An asparagine in a loop of the bacterial small ribosomal subunit protein uS9 meets three residues of the starting antibody Fv. The site around it combines loop backbone, charged side chains and a hydrophobic patch on helices.

Target sequence: MTKTIEKESKNKEELINFKGKFIAAIGRRKTAGAQVRLYKNGAGIITINQQKISQYLPTDYLRAVVSQPLKLTGHLKDLDFSIVAKGSGKKSQAEAMRHGIARALILLDKELKPVFKPKGWLTRDSRKKERKKPGLKKARRAPQWAKR

Starting design: VH: DVQLQESGPSLVKPSQTLSLTCSVTGDSEGNSIWSWIRKFPGNRLEYMGYVNRGGNTEYNPSLKSRISITRDTSKNQYYLDLNSVTTEDTATYYCANSRLNYWGQGTLVTVSA VL: DIVLTQSPATLSVTPGNSVSLSCRASQSVDLTLHWYQQKSHESPRLLIKFARSRVSGIPSRFSGSGSGTDFTLSINSVETEDFGMYFCQQRPELPETFGGGTKLEIK

The predicted pose of the binder on its target:
């Protein structure tokens, strides 16, 4: 009981004290969107739609999806995030948040791009790109512009 | 720019608590994680654990029952306590920031009767 | 625990020659493998982060490569100030671990 109360008070205080400059990025997955604000010098707090991540994302799987870029780069405990997620279901929102967090991290440290690129966390998942315009035979050899 | 300095006793007797202080100056970036690492005789490095801005810690499981890392933000000081030491805890102890690109000079602590 | 195995344990080289130092992980760490240099009586110095990214201020003769479980630190045209210990480190899996080190010494 006492430990739980201290953790909740600490989280509320840190949420109220989200101040100063932030790095903004947008994440997307299907119709889900995530507006991500990254605050440096944090305590590892992630809020989603004004709720703790544990309240917003009830399963360990979904929480892990959001945390993947942070764990992989060693930023799980030193940054704070305030995220507004909307659209679709919780799974698509979690993937949109992962996309937005990865993009915010790149803005913080550009050397993280090679870490995220093989994972596919920097691109919007648009699985319909193989349906190109009829009549353009060389389209398959056209330059690739997957990032947006 | 960031400077870290370890301080504390150089000799500790077995079964006592090893207590070290990391003093940080020049941290204009506002690093939020401060770590302790030790190097044993024979050049083996061991990551001991860290404390973050919110006072949360994570410790190497091999040390979890004996280690405590704490902070005093008003003094920009970070503390390592290692309980119940043995001669196998003889090492050079370093503090460092989260990215491990700023390290203190290290302080040798010998555990001997 | 992820074990990082560095080889060789000692590498003797004449200044001007090039060397490669190996670090092998017991399981994949993707690109999250870092390289440190420690000279006598000095603290460790970060050289390469995320397997391949040279830290600002590190000479271009140092380079890193690899991913997953097999990583290499290369030093082209070794200079006398390069002698010392070299360690690899992984961070994604707790506890964070270091390799046993490679001592680079003059031949």
């Amino acid at each position: 009981m006492t430990k739980t109360i201290e953790k909740e008070s600490k989280n509320k205080e840190e949420l109220i004290n989200f101040k100063g400059k932030f790095i903004a990025a947008i994440g997307r997955r299907k119709t889900a969107g995530a507006q991500v604000r990254l605050y440096k010098n944090g305590a590892g707090i992630i809020t989603i739609n004004q709720q703790k991540i544990s309240q917003y994302l009830p399963t360990d799987y979904l929480r892990a999806v959001v945390s993947q870029p942070l764990k992989l780069t060693g930023h799980l405990k030193d940054l704070d995030f305030s995220i507004v997620a909307k659209g679709s279901g919780k799974k698509s929102q979690a993937e949109a948040m992962r996309h937005g967090i990865a993009r915010a991290l790149i803005l913080l440290d550009k050397e993280l791009k090679p870490v995220f690129k093989p994972k596919g966390w920097l691109t919007r998942d648009s699985r319909k790109k193989e349906r190109k315009k009829p009549g353009l035979k060389k389209a398959r050899r056209a330059p690739q512009w997957a990032k947006r | 720019d960031v400077q870290l300095q370890e301080s504390g006793p150089s000799l500790v007797k077995p079964s006592q608590t090893l207590s070290l202080t990391c003093s940080v100056t020049g941290d204009s970036e506002g690093n939020s994680i401060w770590s302790w690492i030790r190097k044993f005789p024979g050049n083996r490095l061991e990551y001991m654990g860290y404390v973050n801005r919110g006072g949360n810690t994570e410790y190497n499981p091999s040390l979890k029952s004996r280690i405590s890392i704490t902070r005093d933000t008003s003094k920009n000081q970070y503390y390592l306590d290692l309980n119940s030491v043995t001669t196998e805890d003889t090492a050079t102890y370093y503090c460092a920031n989260s990215r491990l690109n700023y390290w203190g000079q290290g302080t040798l602590v010998t555990v001997s009767a | 625990d992820i074990v990082l195995t560095q080889s060789p344990a000692t590498l003797s080289v004449t200044p001007g020659n090039s060397v490669s130092l190996s670090c092998r992980a017991s399981q994949s760490v993707d690109l999250t493998l870092h390289w440190y240099q420690q000279k006598s009586h000095e603290s460790p110095r970060l050289l390469i982060k995320f397997a391949r990214s040279r830290v600002s201020g590190i000479p271009s003769r140092f380079s890193g490569s690899g991913s997953g479980t097999d990583f290499t630190l290369s030093i082209n045209s070794v200079e006398t100030e390069d002698f010392g210990m070299y360690f690899c480190q992984q961070r994604p899996e707790l506890p964070e671990t270091f390799g046993g080190g490679t001592k680079l010494e003059i031949k």

All structures, and the direction of every change in binding, are computed predictions that no measurement has confirmed. Numbering is sequential along each chain. Each candidate is built on and compared with the current lead, initially the starting design.

Candidate 1, heavy-chain G30T+G54Y+N56W, replaces residues that only graze target K10, N41 and A43. It ranks about level, and the current lead stays. In a shifted pose, both aromatics rest on target A43 and the tryptophan reaches I45, but heavy-chain N52 loses its hydrogen bond to the A43 backbone. Gains and losses may cancel.

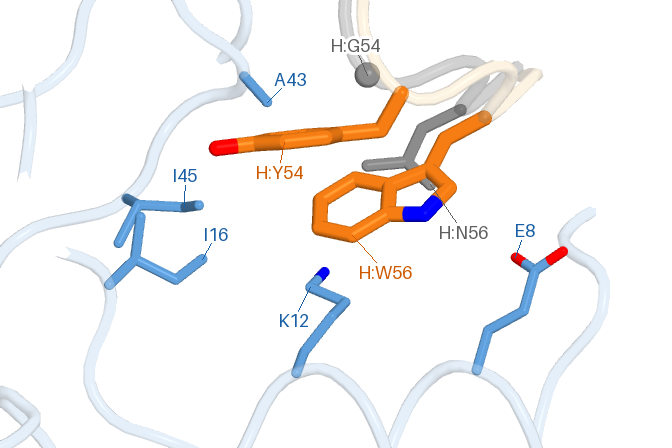
Heavy-chain G54Y+N56W, with old side chains gray and new ones orange, is shown near target A43 and I45 in blue. Here and below, any dashes link polar atoms that lie close in one sampled model; only those that persist from model to model count as bonds in the text.

Candidate 2 combines heavy-chain S32I+Y50D+N52D with light-chain K49R. The serine and asparagine hydrogen-bond to the target backbone at G42, A43, K77 and D78, the tyrosine lies against K77, and the lysine pairs with D109. Predicted affinity falls sharply. No reliable pose emerges, possibly because those backbone bonds help position the heavy chain.

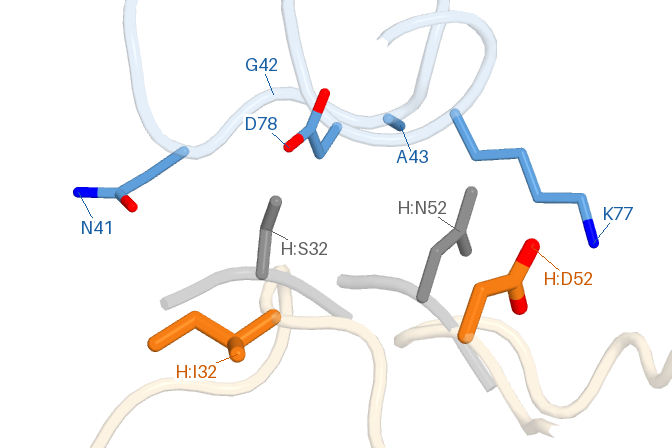
Heavy-chain S32I+N52D is shown with target N41, G42, A43, K77 and D78.

Candidate 3 carries heavy-chain R53L+R99Y and light-chain E93M. Only heavy-chain R53 is well engaged beforehand, contacting target N41 and G42 and bonding to the N41 backbone. The candidate ranks lower. The pose moves and the tyrosine hydrogen-bonds to target H75, but the leucine keeps only the G42 contact, and the lost bond may outweigh the gain.

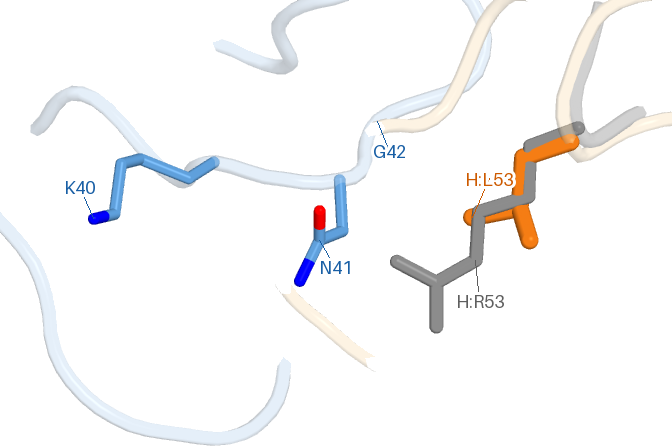
Heavy-chain R53L appears beside target K40, N41 and G42.

In candidate 4, heavy-chain S32H+N52A+G54D and light-chain S53K replace two side chains bonded to target loop backbone, a glycine near target A43 and a serine against E111. Computed binding drops steeply, leaving no trustworthy pose. Alanine cannot make the asparagine's hydrogen bonds, which may contribute.

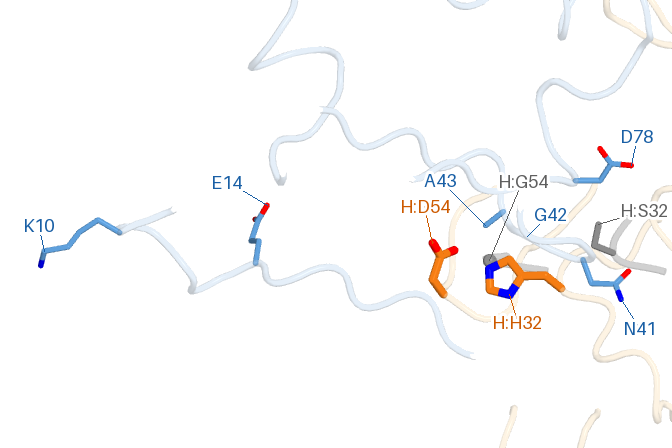
Heavy-chain S32H+G54D is drawn with target N41, G42, A43 and D78.

Candidate 5 joins heavy-chain S32T, at a serine bonded to target G42 and D78, to light-chain F50V+S53M+P92L. The phenylalanine covers target T73, L112 and V115. This design is predicted to bind far worse. Its pose is uncertain, but valine may be too short to cover that patch.

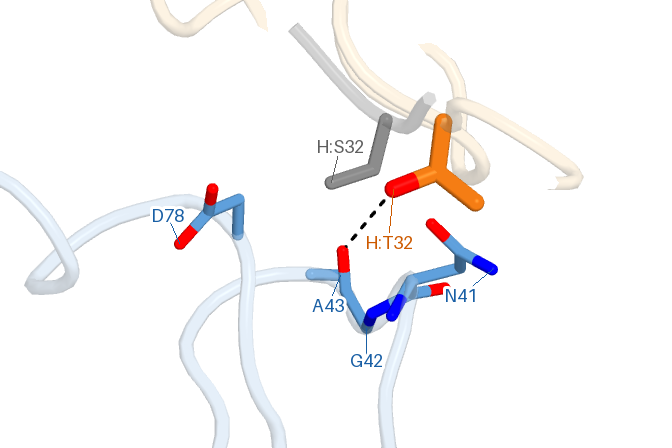
Heavy-chain S32T is shown among target N41, G42, A43 and D78.

Candidate 6 makes heavy-chain G30D+E58R, at residues that brush target N41 and K77, and light-chain S53T, against target E111. It ranks much lower. The threonine keeps its contact, but the pose shifts and heavy-chain R53 loses its bond to target N41. Repulsion between the new arginine and target K77 is a plausible cause.

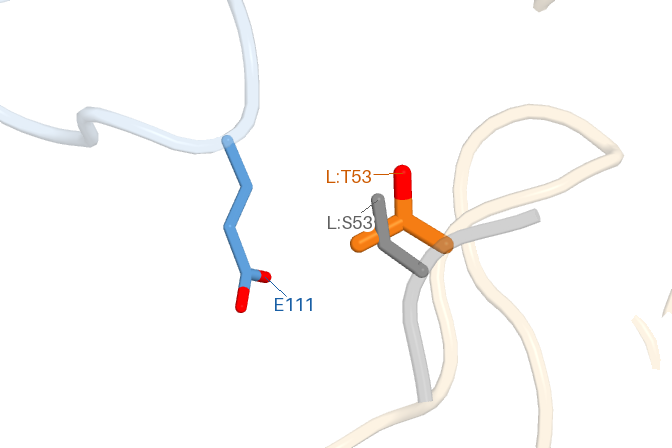
Light-chain S53T appears with target E111.

Candidate 7 has heavy-chain G30L+G55I and light-chain K49E. The glycines make little or no contact, whereas the lysine forms a salt bridge with target D109 and touches E111. The set is predicted to diminish binding greatly. No dependable pose results, though glutamate would be expected to repel those two acids.

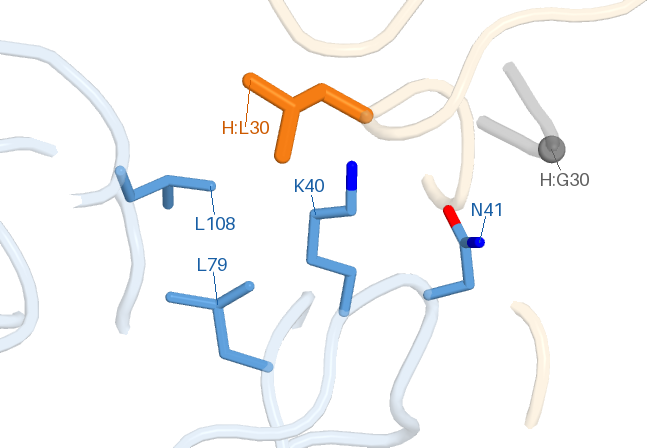
Heavy-chain G30L is overlaid near target K40, N41, L79 and L108.

Candidate 8 introduces heavy-chain I33W+N56Q and light-chain S53H. The isoleucine sits against target K77 and D78, the asparagine skims A43 and the serine meets E111. Predicted affinity falls a long way. The pose is unresolved, so crowding by tryptophan is only a possibility.

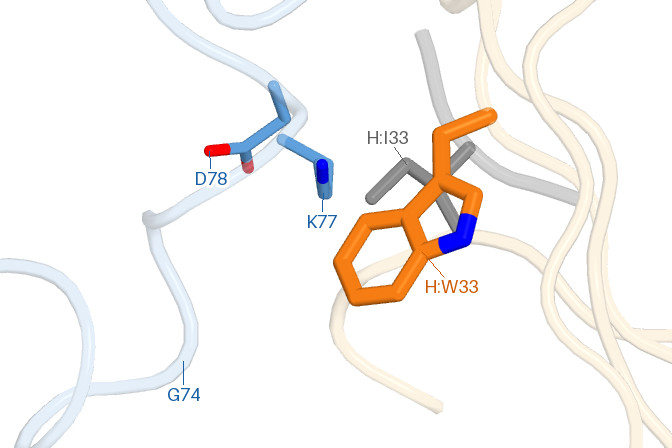
Heavy-chain I33W is overlaid beside target G74, K77 and D78.

In candidate 9, heavy-chain N31Y+N52L accompanies light-chain D30N+S53D. The original contacts include hydrogen bonds to the backbone of target A43 and K77 and a salt bridge to K119. Computed binding goes down markedly, with no settled pose. Leucine lacks a polar group and asparagine lacks the aspartate's charge, so both chains may lose an anchor.

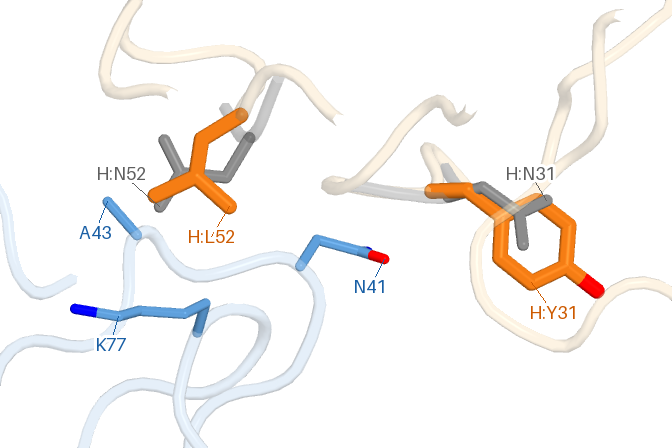
Heavy-chain N31Y+N52L is superimposed near target N41, A43 and K77.

Candidate 10 pairs heavy-chain S32G with light-chain D30F+L31N+F50W. The serine bonds to target G42 and D78, while the light-chain trio contacts helical target residues, including L72, V115 and K119. It ranks far lower and cannot be placed reliably. Remodelling so much of the light-chain surface may spoil its fit.

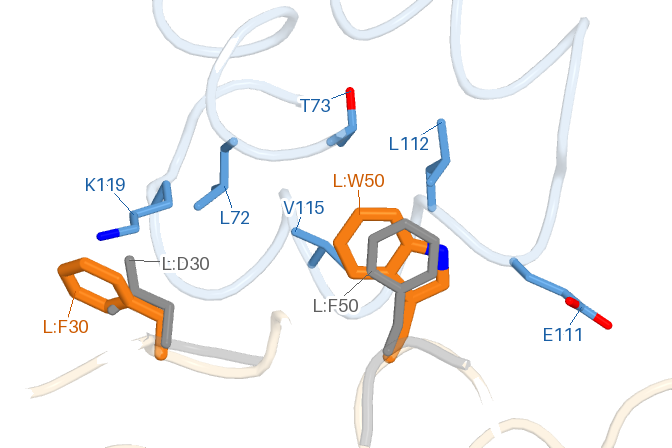
Light-chain D30F+F50W is superimposed near target L72, L112, V115 and K119.

Candidate 11 contains heavy-chain R53L+S98R and light-chain F50L. The old arginine bonds to target N41, the serine grazes D78, and the phenylalanine spans T73, L112 and V115. It is predicted to bind worse. Light-chain L50 reaches only target E111 and L112, and heavy-chain bonds to target N41 and G42 disappear. Either loss could be responsible.

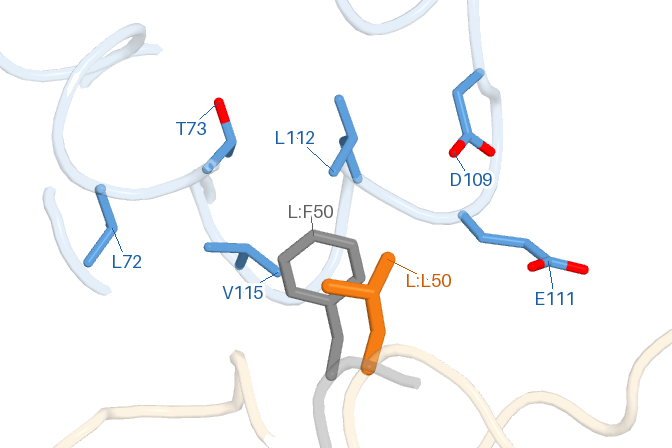
Light-chain F50L is drawn with target T73, E111, L112 and V115.

Candidate 12 brings together heavy-chain G30D+I33L and light-chain D30Y+P92F. The isoleucine contacts target K77 and D78, and the light-chain aspartate pairs with target K119. Predicted affinity falls. In an altered pose the phenylalanine meets target L72, but the leucine retains only K77 and the tyrosine touches K119 without a salt bridge, perhaps the costlier changes.

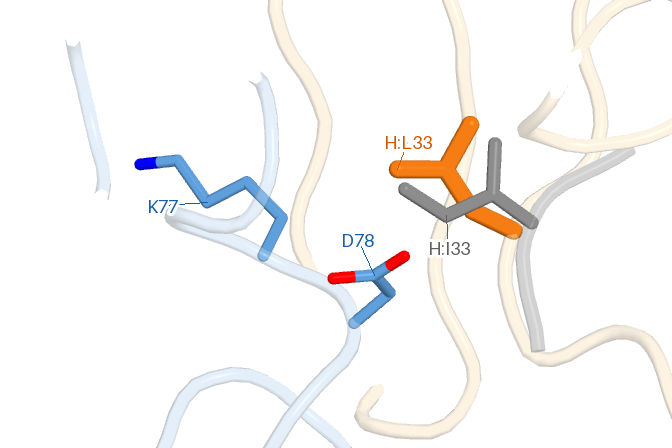
Heavy-chain I33L appears beside target K77 and D78.

Candidate 13 combines heavy-chain R99K with light-chain T32N+P92I. The threonine bonds to the backbone of target L72, while the arginine just reaches D109 and the proline skims K71 and L72. The mutations are predicted to boost binding, and all three enter the current lead. Lysine forms a salt bridge with target D109, asparagine preserves the backbone bond, and isoleucine nestles against K71 and L72. The pose also shifts, so heavy-chain N52 and N56 bond to target G42 in place of heavy-chain S32. Added charge pairing and hydrophobic contact probably help, though no mutation is tested alone.

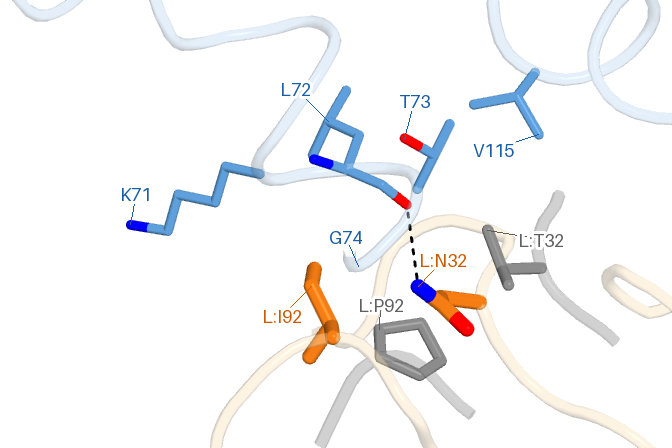
Light-chain T32N+P92I is shown with target K71, L72, T73 and V115.

Candidate 14 applies heavy-chain S32Q+N52I and light-chain N32S+S53R. The asparagines bond to the backbone of target G42 and L72, while both serines now make marginal contact. It ranks far lower, without a credible pose. Losing backbone recognition on both chains is a possible explanation.

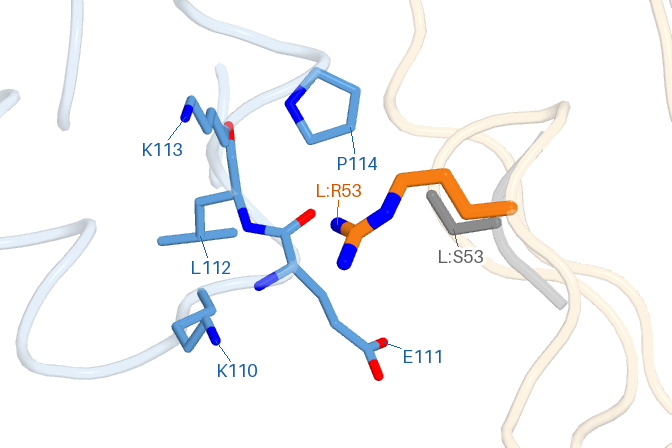
Light-chain S53R is overlaid near target E111, K113 and P114.

Candidate 15 carries heavy-chain S32G+L100Y and light-chain L31M. The serine brushes target N41, the heavy-chain leucine has no stable contact, and the light-chain leucine grazes target P114 and V115. Computed binding goes up, making this the current lead. The glycine backbone and heavy-chain N52 each gain a hydrogen bond to target N41, while the tyrosine and methionine add little or no contact. Glycine may let the loops sit closer. Its earlier appearance, in candidate 10, involves a different parent and different companions.

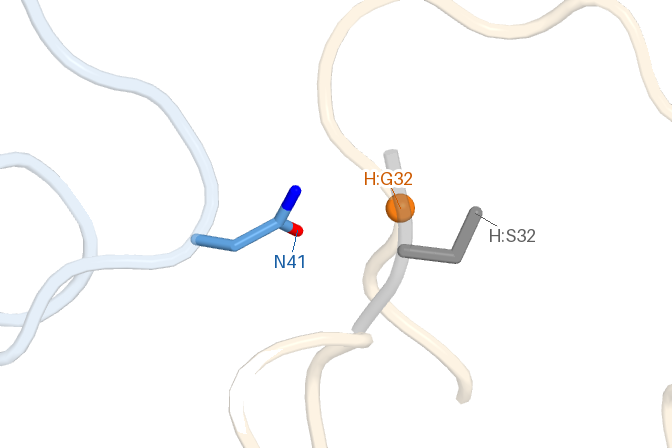
Heavy-chain S32G appears with target N41.

In candidate 16, heavy-chain Y50N joins light-chain N32L+R91T. The old asparagine bonds to the backbone of target L72, and the other two lightly touch G74, K77 and D78. It is predicted to bind much worse. Leucine lies against target L72 and V115 but cannot keep that bond, and the shifted heavy chain loses hydrogen bonds to target N41. New salt bridges to target K77 and D109 apparently do not compensate.

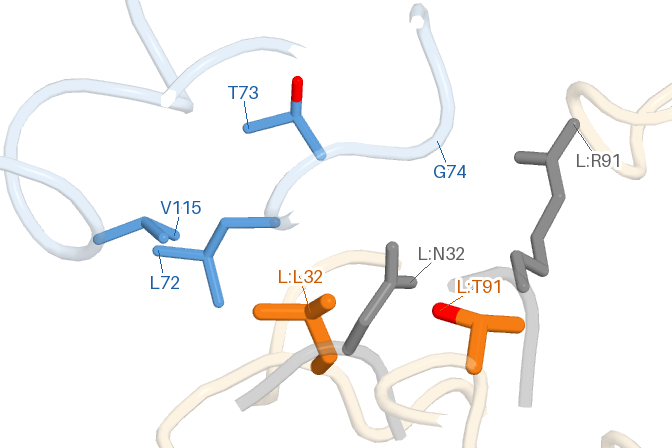
Light-chain N32L+R91T is drawn with target L72, T73, G74 and V115.

Candidate 17 is heavy-chain S28T+G30D+E58D+S98T. The glycine backbone bonds to target K40, the glutamate scarcely reaches K77, and neither serine has a lasting contact. Predicted affinity rises, and the mutations are kept. Heavy-chain D30 forms a salt bridge with target K40 and a backbone bond to N41, while heavy-chain D58 pairs with target K77. The threonines remain unengaged, so charge matching is the likely reason. Heavy-chain G30D forms no such bridge in candidates 6 and 12, suggesting that it depends on the pose.

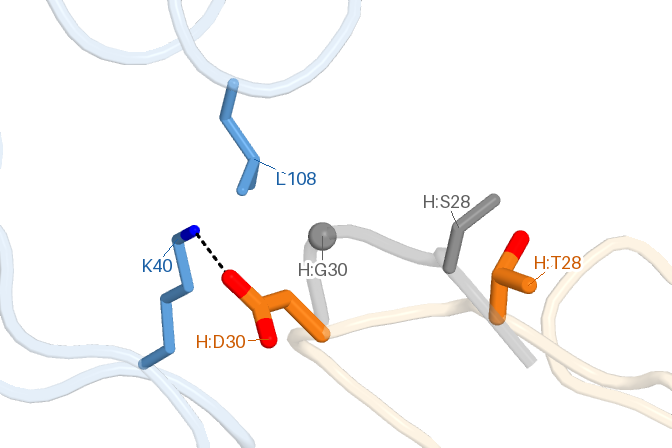
Heavy-chain S28T+G30D is shown with target K40 and L108.

Candidate 17 is the best design overall and ranks far higher than the start, with a confidently modelled interface. It carries heavy-chain S28T+G30D+S32G+E58D+S98T+R99K+L100Y and light-chain L31M+T32N+P92I.

Final design: VH: DVQLQESGPSLVKPSQTLSLTCSVTGDTEDNGIWSWIRKFPGNRLEYMGYVNRGGNTDYNPSLKSRISITRDTSKNQYYLDLNSVTTEDTATYYCANTKYNYWGQGTLVTVSA VL: DIVLTQSPATLSVTPGNSVSLSCRASQSVDMNLHWYQQKSHESPRLLIKFARSRVSGIPSRFSGSGSGTDFTLSINSVETEDFGMYFCQQRIELPETFGGGTKLEIK

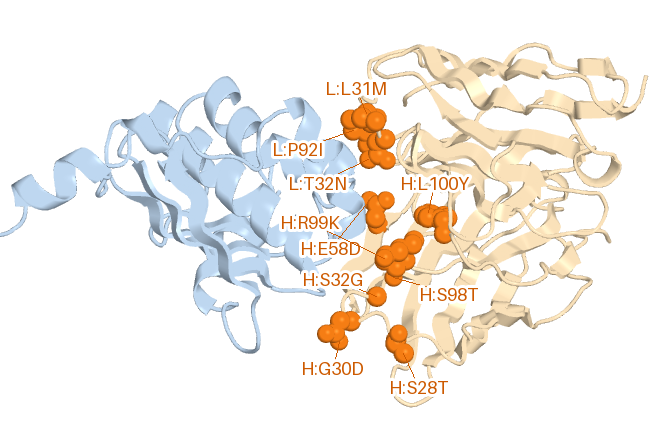
The final complex has the target in pale blue, the binder in pale orange and the side chains that differ from the start as orange spheres.

The predictions favor a binder that hydrogen-bonds to this target's backbone and matches the surrounding charges. Heavy-chain N31, G32, N52 and N56 supply compact hydrogen-bonding partners for target N41 and G42, with heavy-chain R53 alongside, and light-chain N32 does the same for target L72. Aspartates at heavy-chain 30 and 58 and light-chain 30 meet target K40, K77 and K119, while lysines at heavy-chain 99 and light-chain 49 serve the acidic target pair D109 and E111. Hydrophobic side chains suit the helices, with light-chain F50 on target L112 and V115 and light-chain I92 on target K71 and L72.

The predictions disfavor trading backbone-bonding side chains for nonpolar ones, placing like charges together, or resizing light-chain F50. Every candidate that alters heavy-chain I33, Y50, N52 or R53, or light-chain S53, also ranks lower, although mutations always come in groups and their individual effects remain inferences.